Q: How can a small protein grip a site where exposed strand edges need hydrogen-bond partners and greasy side chains lie among polar ones? That is the problem posed by this THD domain-containing protein from Dreissena polymorpha.

Target: MLCNYARNPIFVEQIFFPESHIFRWKKSEGSNSVLQSNNDPCIVLIQPGLYGTFSQITFKFSPSSLDRVGHSLYVISNVTGNETETMITKRTLDKPQLTPNTYVYLLPSNINAFVSIGSGDKVCVSPSTSDMVYISAVDNTLTAVRFKS

Starting minibinder: SDDDDLEITFVPNDEDDNDEYESKFKKTVSPEKAEELKEEVEEFLEEVEEEYEELLENEDNLSESERQRLNMLKNMIMGLKAFIEVLDD

This is the structural model for those sequences.
């Protein structure tokens, strides 16, 4: 049971990678403010409002891995039956300089944004490639918090 | 009704990393609306900080889900503080 917060509903989304190669978020059990979106890296926010959105994706670099990854947050709106995608922020991370004894380097990326959200909009957070994500429930998060005002 | 026409998009700019970073848009709200929002966000930040400190006191004994929550709260605190700073101007 989460702490009692006086003003705003809080919901937390946990990472779920059912078969590798597909990055997506799993909604927390019992959350009534969000719907899970099954085929994309998005969550559906039921109520309109100003949302703070917060995400961490942890990337796994190795000597043979890609040199650069991306961590993107975007919104998909459906106002008139047409979906519109709006890029909010994108963070690009370069492979760190690895020492000869480094087999794996874990590099967390954190992004945040505060955006006005219409009813049923999707908040989407995705890596540039799922193959570079370190699969760990504690190191990949997505949270959206609604402000009433 | 004018409140509903304003769009807020704020992305904290973190320049301590060795990566490229795209930032978008500052707020487009009245000073009065910004102050109201700041108060709401500050109140929420206080609640988040309280839970964060409670979990941190027990850091060595956290379950996997509690550790995930600790990480989430840490990220939220950073973002909320950055947002308040922008609203404070």
């Amino acid at each position: 049971m989460l702490c009692n917060y006086a003003r705003n509903p809080i919901f937390v989304e946990q990472i779920f990678f059912p078969e590798s190669h597909i990055f997506r978020w799993k909604k927390s059990e019992g959350s009534n403010s969000v719907l899970q979106s099954n085929n994309d890296p998005c969550i559906v926010l039921i109520q309109p409002g100003l949302y703070g959105t917060f995400s961490q994706i942890t990337f796994k670099f190795s000597p043979s891995s890609l040199d650069r990854v991306g961590h993107s947050l975007y919104v998909i709106s459906n106002v008139t039956g047409n979906e519109t995608e709006t890029m909010i922020t994108k963070r690009t991370l370069d492979k760190p300089q690895l020492t000869p004894n480094t087999y794996v380097y874990l590099l967390p990326s954190n992004i945040n944004a505060f955006v006005s959200i219409g009813s049923g909009d999707k908040v989407c957070v995705s890596p540039s490639t799922s193959d570079m994500v370190y699969i760990s429930a504690v190191d990949n998060t997505l949270t959206a918090v609604r402000f009433k005002s | 009704s004018d409140d509903d026409d304003l769009e807020i998009t704020f992305v904290p700019n973190d320049e301590d990393d060795n990566d490229e970073y795209e930032s978008k848009f500052k707020k487009t709200v009245s000073p009065e609306k910004a102050e109201e929002l700041k108060e709401e966000v500050e109140e929420f930040l206080e609640e988040v900080e309280e839970e964060y400190e409670e979990l941190l006191e027990n850091e060595d004994n956290l379950s996997e889900s509690e550790r995930q929550r600790l990480n989430m709260l840490k990220n939220m605190i950073m973002g909320l503080k950055a947002f308040i700073e922008v609203l404070d101007d």

A: It has to cover the greasy patches without stranding polar groups. All structures and binding outcomes here come from a computer model's assessment of the interface, not from measurement. Each mutant is compared with the incumbent, the best design so far. Changed residues are the binder's; the partners they touch are the target's.

Q: What does F44M/M72Y do? F44, in the first helix, rests on target Y5, V145 and F147; M72, in the second, on T143.

A: It is predicted to diminish binding. The binder shifts, with M44 against R7 and V145, and Y72 against F11. Losing the ring at 44 or adding bulk at 72 may spoil the fit.

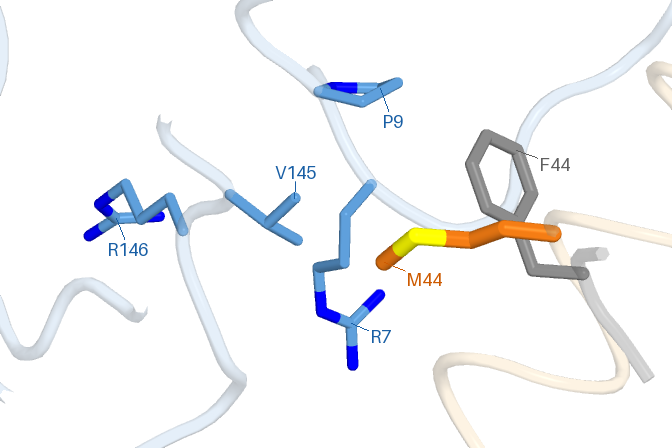
F44M near target R7, P9 and V145, with the old side chain gray, the new orange and target residues blue. These views use one predicted model apiece and draw its polar contacts as dashes; only those that persist from model to model count as bonds in the text.

Q: And E40F/F83E? Helical E40 touches F147 and hydrogen-bonds to the backbone of target K148 and S149, while F83 lies on F114.

A: Predicted affinity is lower. F40 meets Y5 and F147 but cannot make those bonds. E83 bonds to N112, yet puts a charge beside hydrophobic F114. Either could be costly.

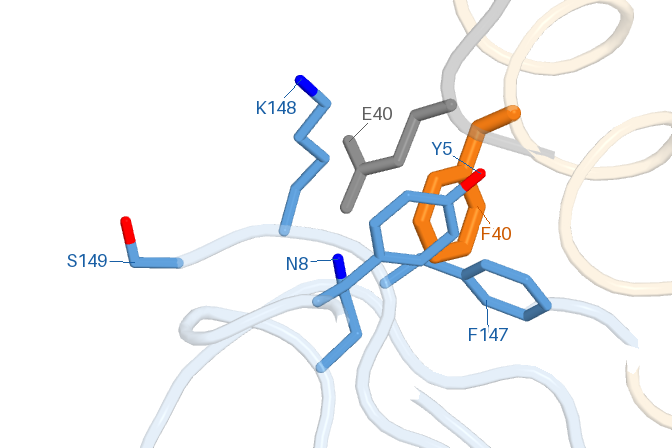
E40F beside target Y5, F147, K148 and S149.

Q: Loop residue E20 forms a salt bridge with target R68 and a backbone bond with T92; helical R69 grazes L2 and Y5. What about E20F/R69A?

A: It scores level with the incumbent, which stays. F20 leans on K90 and R91, and A69 has no lasting partner. Neither original side chain seems essential.

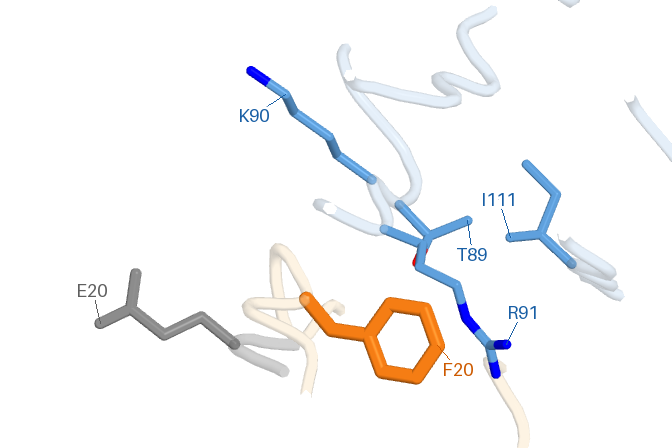
E20F near target K90 and R91.

Q: How about E47D/E64Q/L80M, all in helices? E47 touches Y5 and bonds to A6's backbone, E64 touches V138, and L80 contacts F54 and F114.

A: Predicted binding is essentially unchanged. D47 preserves both interactions, Q64 only skims V138, and M80 keeps F114. These substitutions are probably mild enough to fit.

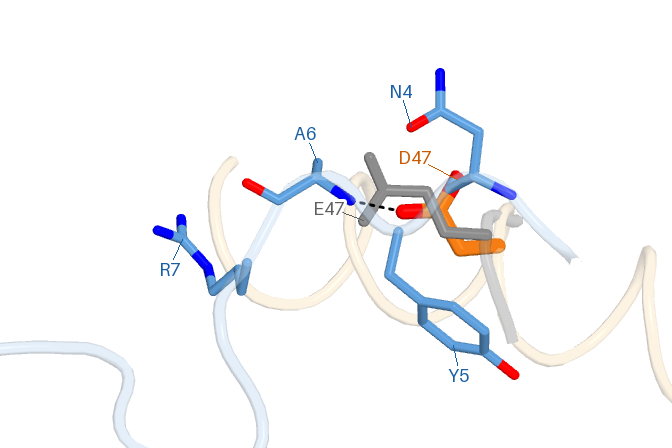
E47D beside target Y5 and A6.

Q: Consider E43A/E51K/L80Y. In the first helix, E43 pairs with R7 and E51 bonds to Y5; L80 sits against F54 and F114.

A: This is expected to be a much weaker binder. No reliable placement emerges, so contacts cannot explain it. The deleted salt bridge and a bulky, polar tyrosine among phenylalanines are only suspects.

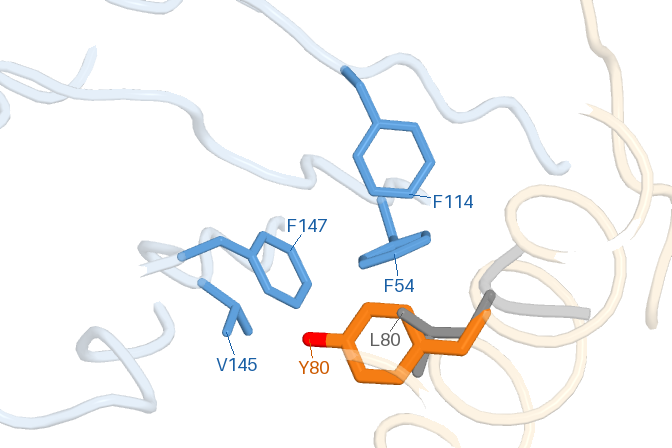
L80Y with target F54, F114, V145 and F147.

Q: What of L37K/E40I? Helical L37 covers target L50, and E40 bonds to the target's tail.

A: It scores far below the incumbent. The binder moves, K37 hardly reaches L50, and I40 retains F147 without the hydrogen bonds. Charge at a greasy contact may compound the loss of a polar anchor.

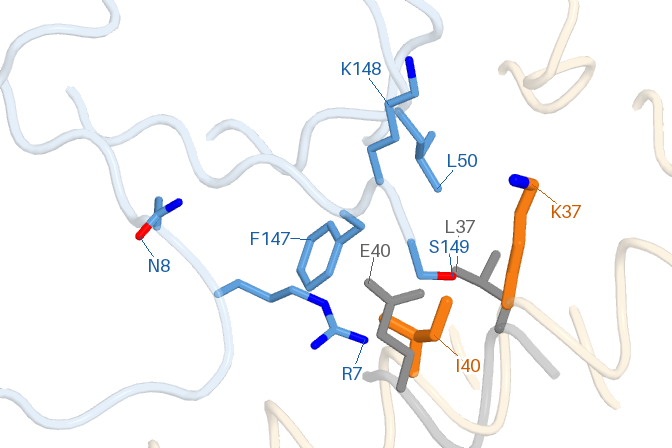
L37K/E40I near target L50, F147, K148 and S149.

Q: And E22D/R69Y? Strand residue E22 pairs backbones with K90, whereas R69 only brushes L2 and Y5.

A: Predicted affinity hardly moves. In a shifted pose, D22 loses steady contact, while Y69 rests on M1 and bonds to the backbone of M1 and L2. Gain and loss may cancel.

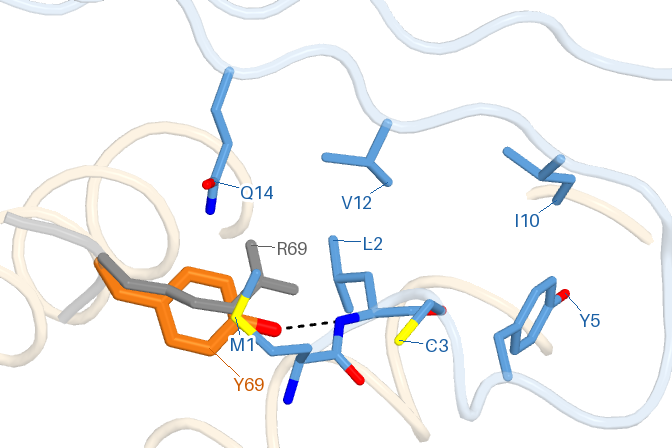
R69Y beside target M1 and L2.

Q: What happens with F25I/M72I? F25, on the second strand, has no consistent partner, and M72 touches T143.

A: The pair is predicted to boost binding and becomes the incumbent. I72 contacts F11 and T141 as well as T143, so a compact, branched side chain plausibly suits this spot. I25 still lacks a partner but could contribute indirectly.

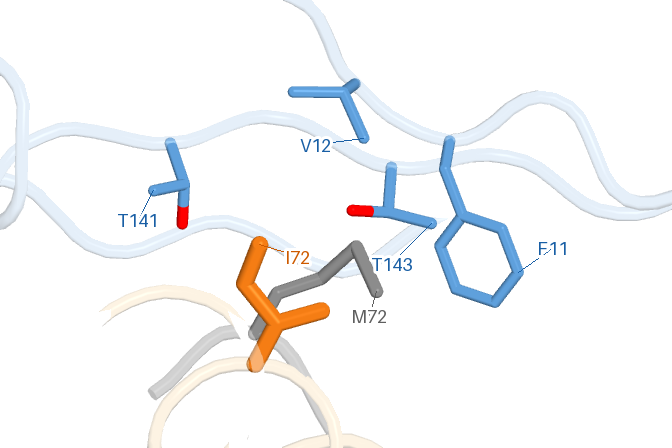
M72I among target F11, T141 and T143.

Q: How does D5E/K27L fare? Both lie in loops: D5 grazes S116, and K27 touches nothing consistently.

A: It is expected to be a stronger binder and is carried forward. E5 has no steady partner, but L27 settles on L50, probably shielding that greasy side chain. The binder also repositions, bringing its I25 onto target F114 and its L37 onto F147.

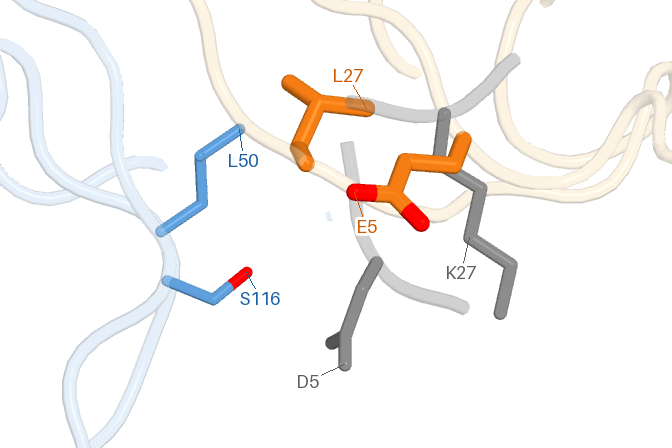
D5E/K27L with target L50 and S116.

Q: What about the loop changes E20D/K26H? E20's backbone now bonds to R91 and N110, and K26's to F114.

A: The mutant scores about even. D20 keeps the R91 bond, though not N110's, and H26 keeps F114's. Bonds made through the backbone can presumably survive a different side chain.

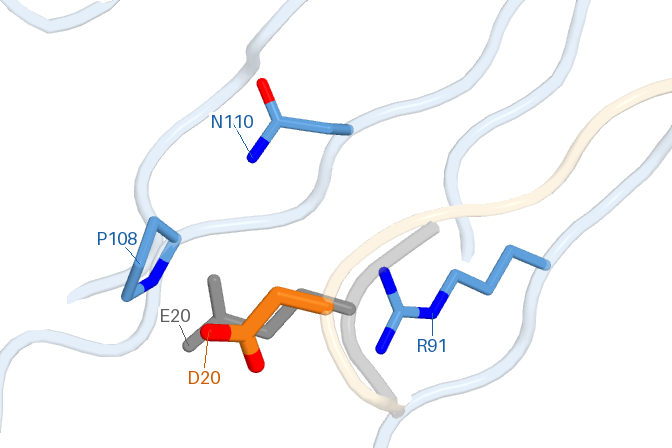
E20D near target R91 and N110.

Q: Take D19G/I72M/L80M. Loop residue D19 bonds through its backbone to R91, I72 contacts F11, T141 and T143, and L80 touches F114.

A: Predicted affinity falls. The pose changes: G19 merely skims T92 and L93, M72 loses T143, and M80 trades F114 for F54. This fits a preference for isoleucine at 72, though glycine may also loosen the loop.

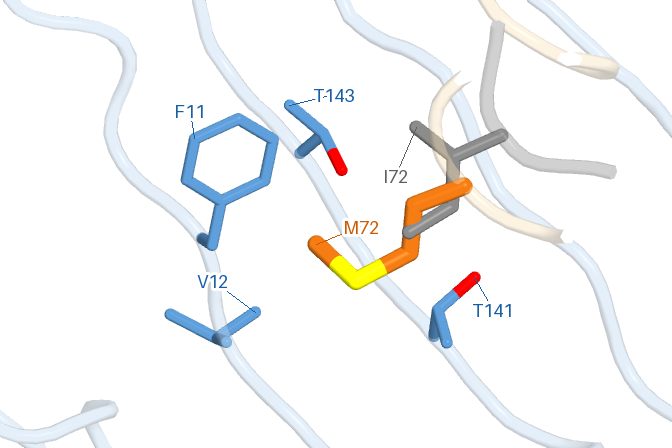
I72M among target F11, T141 and T143.

Q: And E51K/L73G, both helical? E51 hydrogen-bonds to Y5, which L73 only brushes.

A: No real difference in binding is predicted. K51 lies against Y5, and G73 makes no stable contact. That hydrogen bond looks dispensable, making E51K a less likely cause of the earlier large drop.

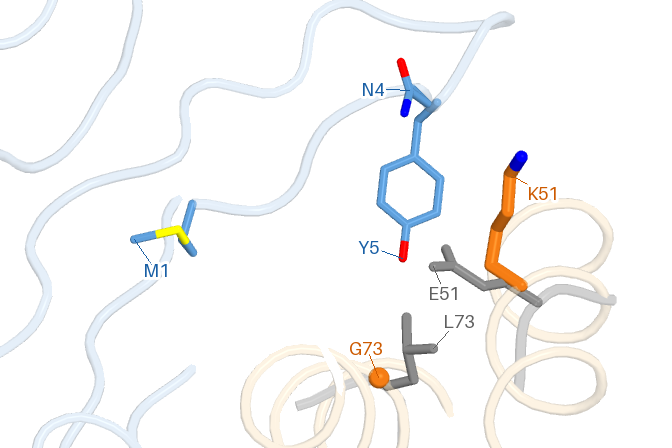
E51K/L73G near target N4 and Y5.

Q: What comes of K24T/E64D/D89N? Strand residue K24 rests on I88 and T89 and pairs backbones with N112 and F114. E64 touches V138; terminal D89 is free.

A: It scores above the incumbent and replaces it. T24 keeps those contacts and adds a hydrogen bond to T89, D64 stays on V138, and N89 remains free. Threonine's hydroxyl and liking for strands offer a plausible explanation, although its effect isn't isolated.

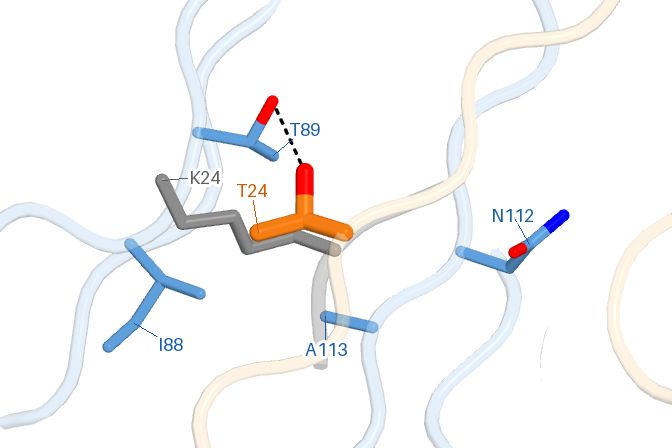
K24T beside target I88, T89 and N112.

Q: How about E5L/E36A/R69Q? E5 is unengaged, helical E36 grazes S149, and R69 now forms a salt bridge with target E13.

A: Predicted affinity holds steady. L5 stays unengaged, A36 still grazes S149, and Q69 touches L2 instead of E13. The salt bridge apparently adds little.

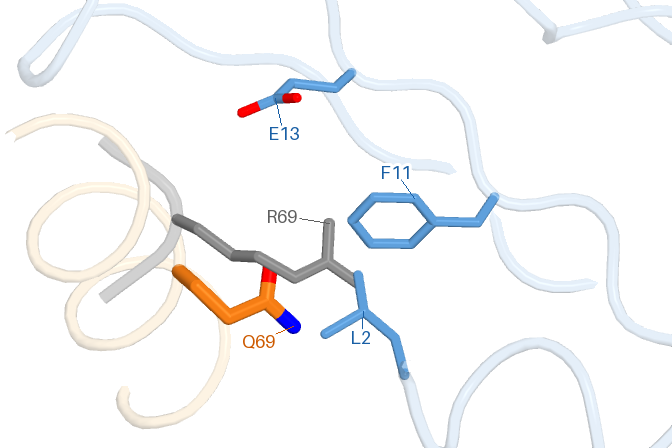
R69Q near target L2 and E13.

Q: And V11L/E20A? Loop residue V11 lies on Y105, while E20's backbone bonds to R91 and N110.

A: It is expected to bind about equally well. L11 still covers Y105 and A20 retains the R91 bond, again suggesting that position 20 needs no particular side chain.

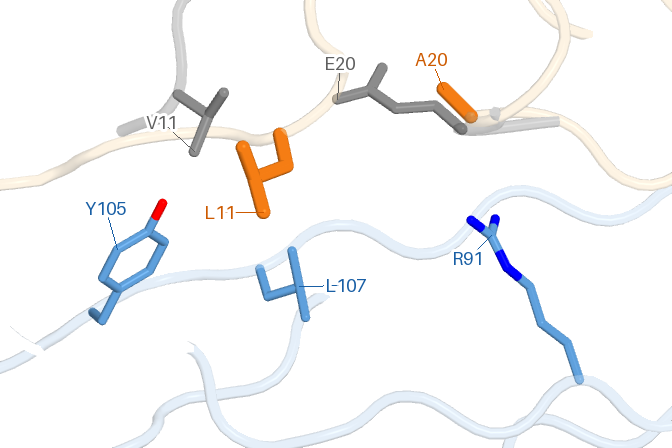
V11L/E20A with target R91 and Y105.

Q: What does S23A/K26R do? Strand residue S23 hydrogen-bonds to N112, and K26 pairs backbones with F114.

A: The mutant is predicted to diminish binding. A23, lacking the hydroxyl, only brushes I88 and T89, and R26 loses the backbone bond. Since histidine is tolerated at 26, the serine may matter more, though arginine could also disturb the pairing.

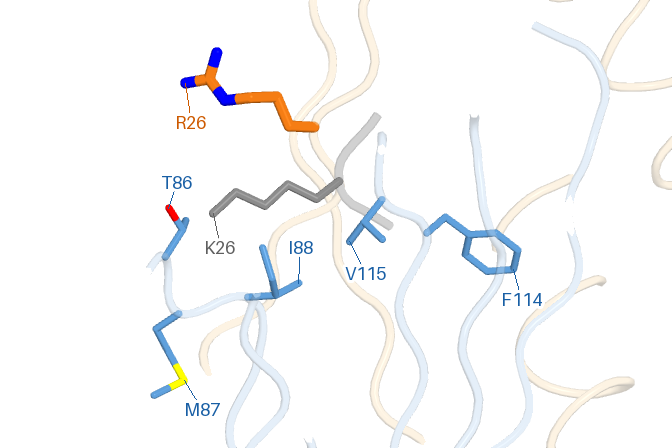
K26R near target I88, F114 and V115.

Q: Consider E40K/F44Y/N71E. E40 touches P9 and F147 and bonds to K148 and S149; F44 contacts P9, F11 and V145; helical N71 skims Q56, V138 and D139.

A: Predicted affinity is far lower. The binder shifts, K40 only grazes F147, Y44 exchanges F11 for F147, and E71 stays marginal. Reversing the charge at 40 probably removes an anchor, and tyrosine's hydroxyl may sit poorly in a greasy patch.

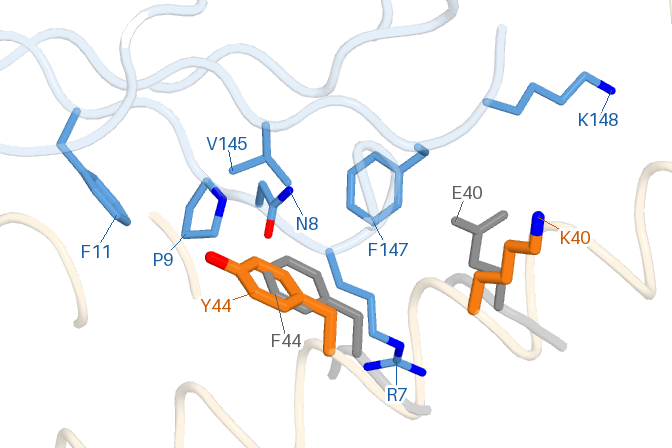
E40K/F44Y near target P9, F11, V145, F147 and K148.

Q: Which design comes out best overall?

A: The one carrying D5E/K24T/F25I/K27L/E64D/M72I/D89N. It scores far above the start, with a confidently modelled interface.

Final sequence: SDDDELEITFVPNDEDDNDEYESTIKLTVSPEKAEELKEEVEEFLEEVEEEYEELLENEDNLSDSERQRLNILKNMIMGLKAFIEVLDN

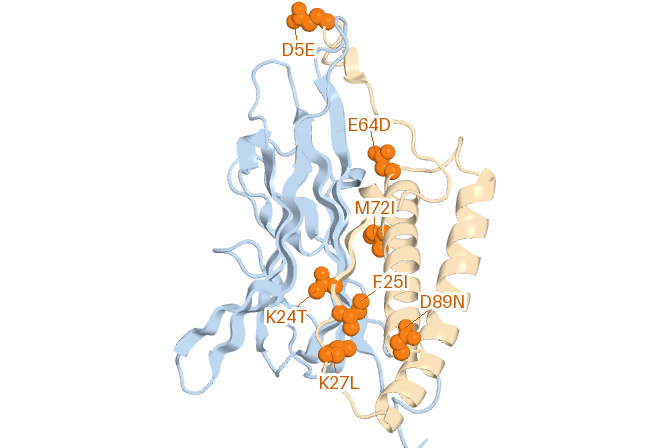
The final complex, with the target pale blue, the binder pale orange and changed side chains as orange spheres.

Q: So what does this target want from a binder?

A: The predictions favor a strand, around binder positions 22 to 26, that pairs backbones with target N110, N112 and F114. Small hydroxyl side chains suit it, with S23 bonding to target N112 and T24 to T89.

They also favor hydrophobic cover: binder L27 and L37 on target L50, F44 on P9, F11 and V145, branched I72 on T141 and T143, and L80 and F83 on F114. Binder E40 supplies hydrogen bonds to the target's tail, and every mutant replacing it scores lower.

Binder positions 20 and 69 look permissive. The changes to avoid are those that strip the polar groups from 23 or 40, put charge at 37 or 83, or introduce tyrosine at 44, 72 or 80. Because changes come in groups, each single-position preference remains an inference.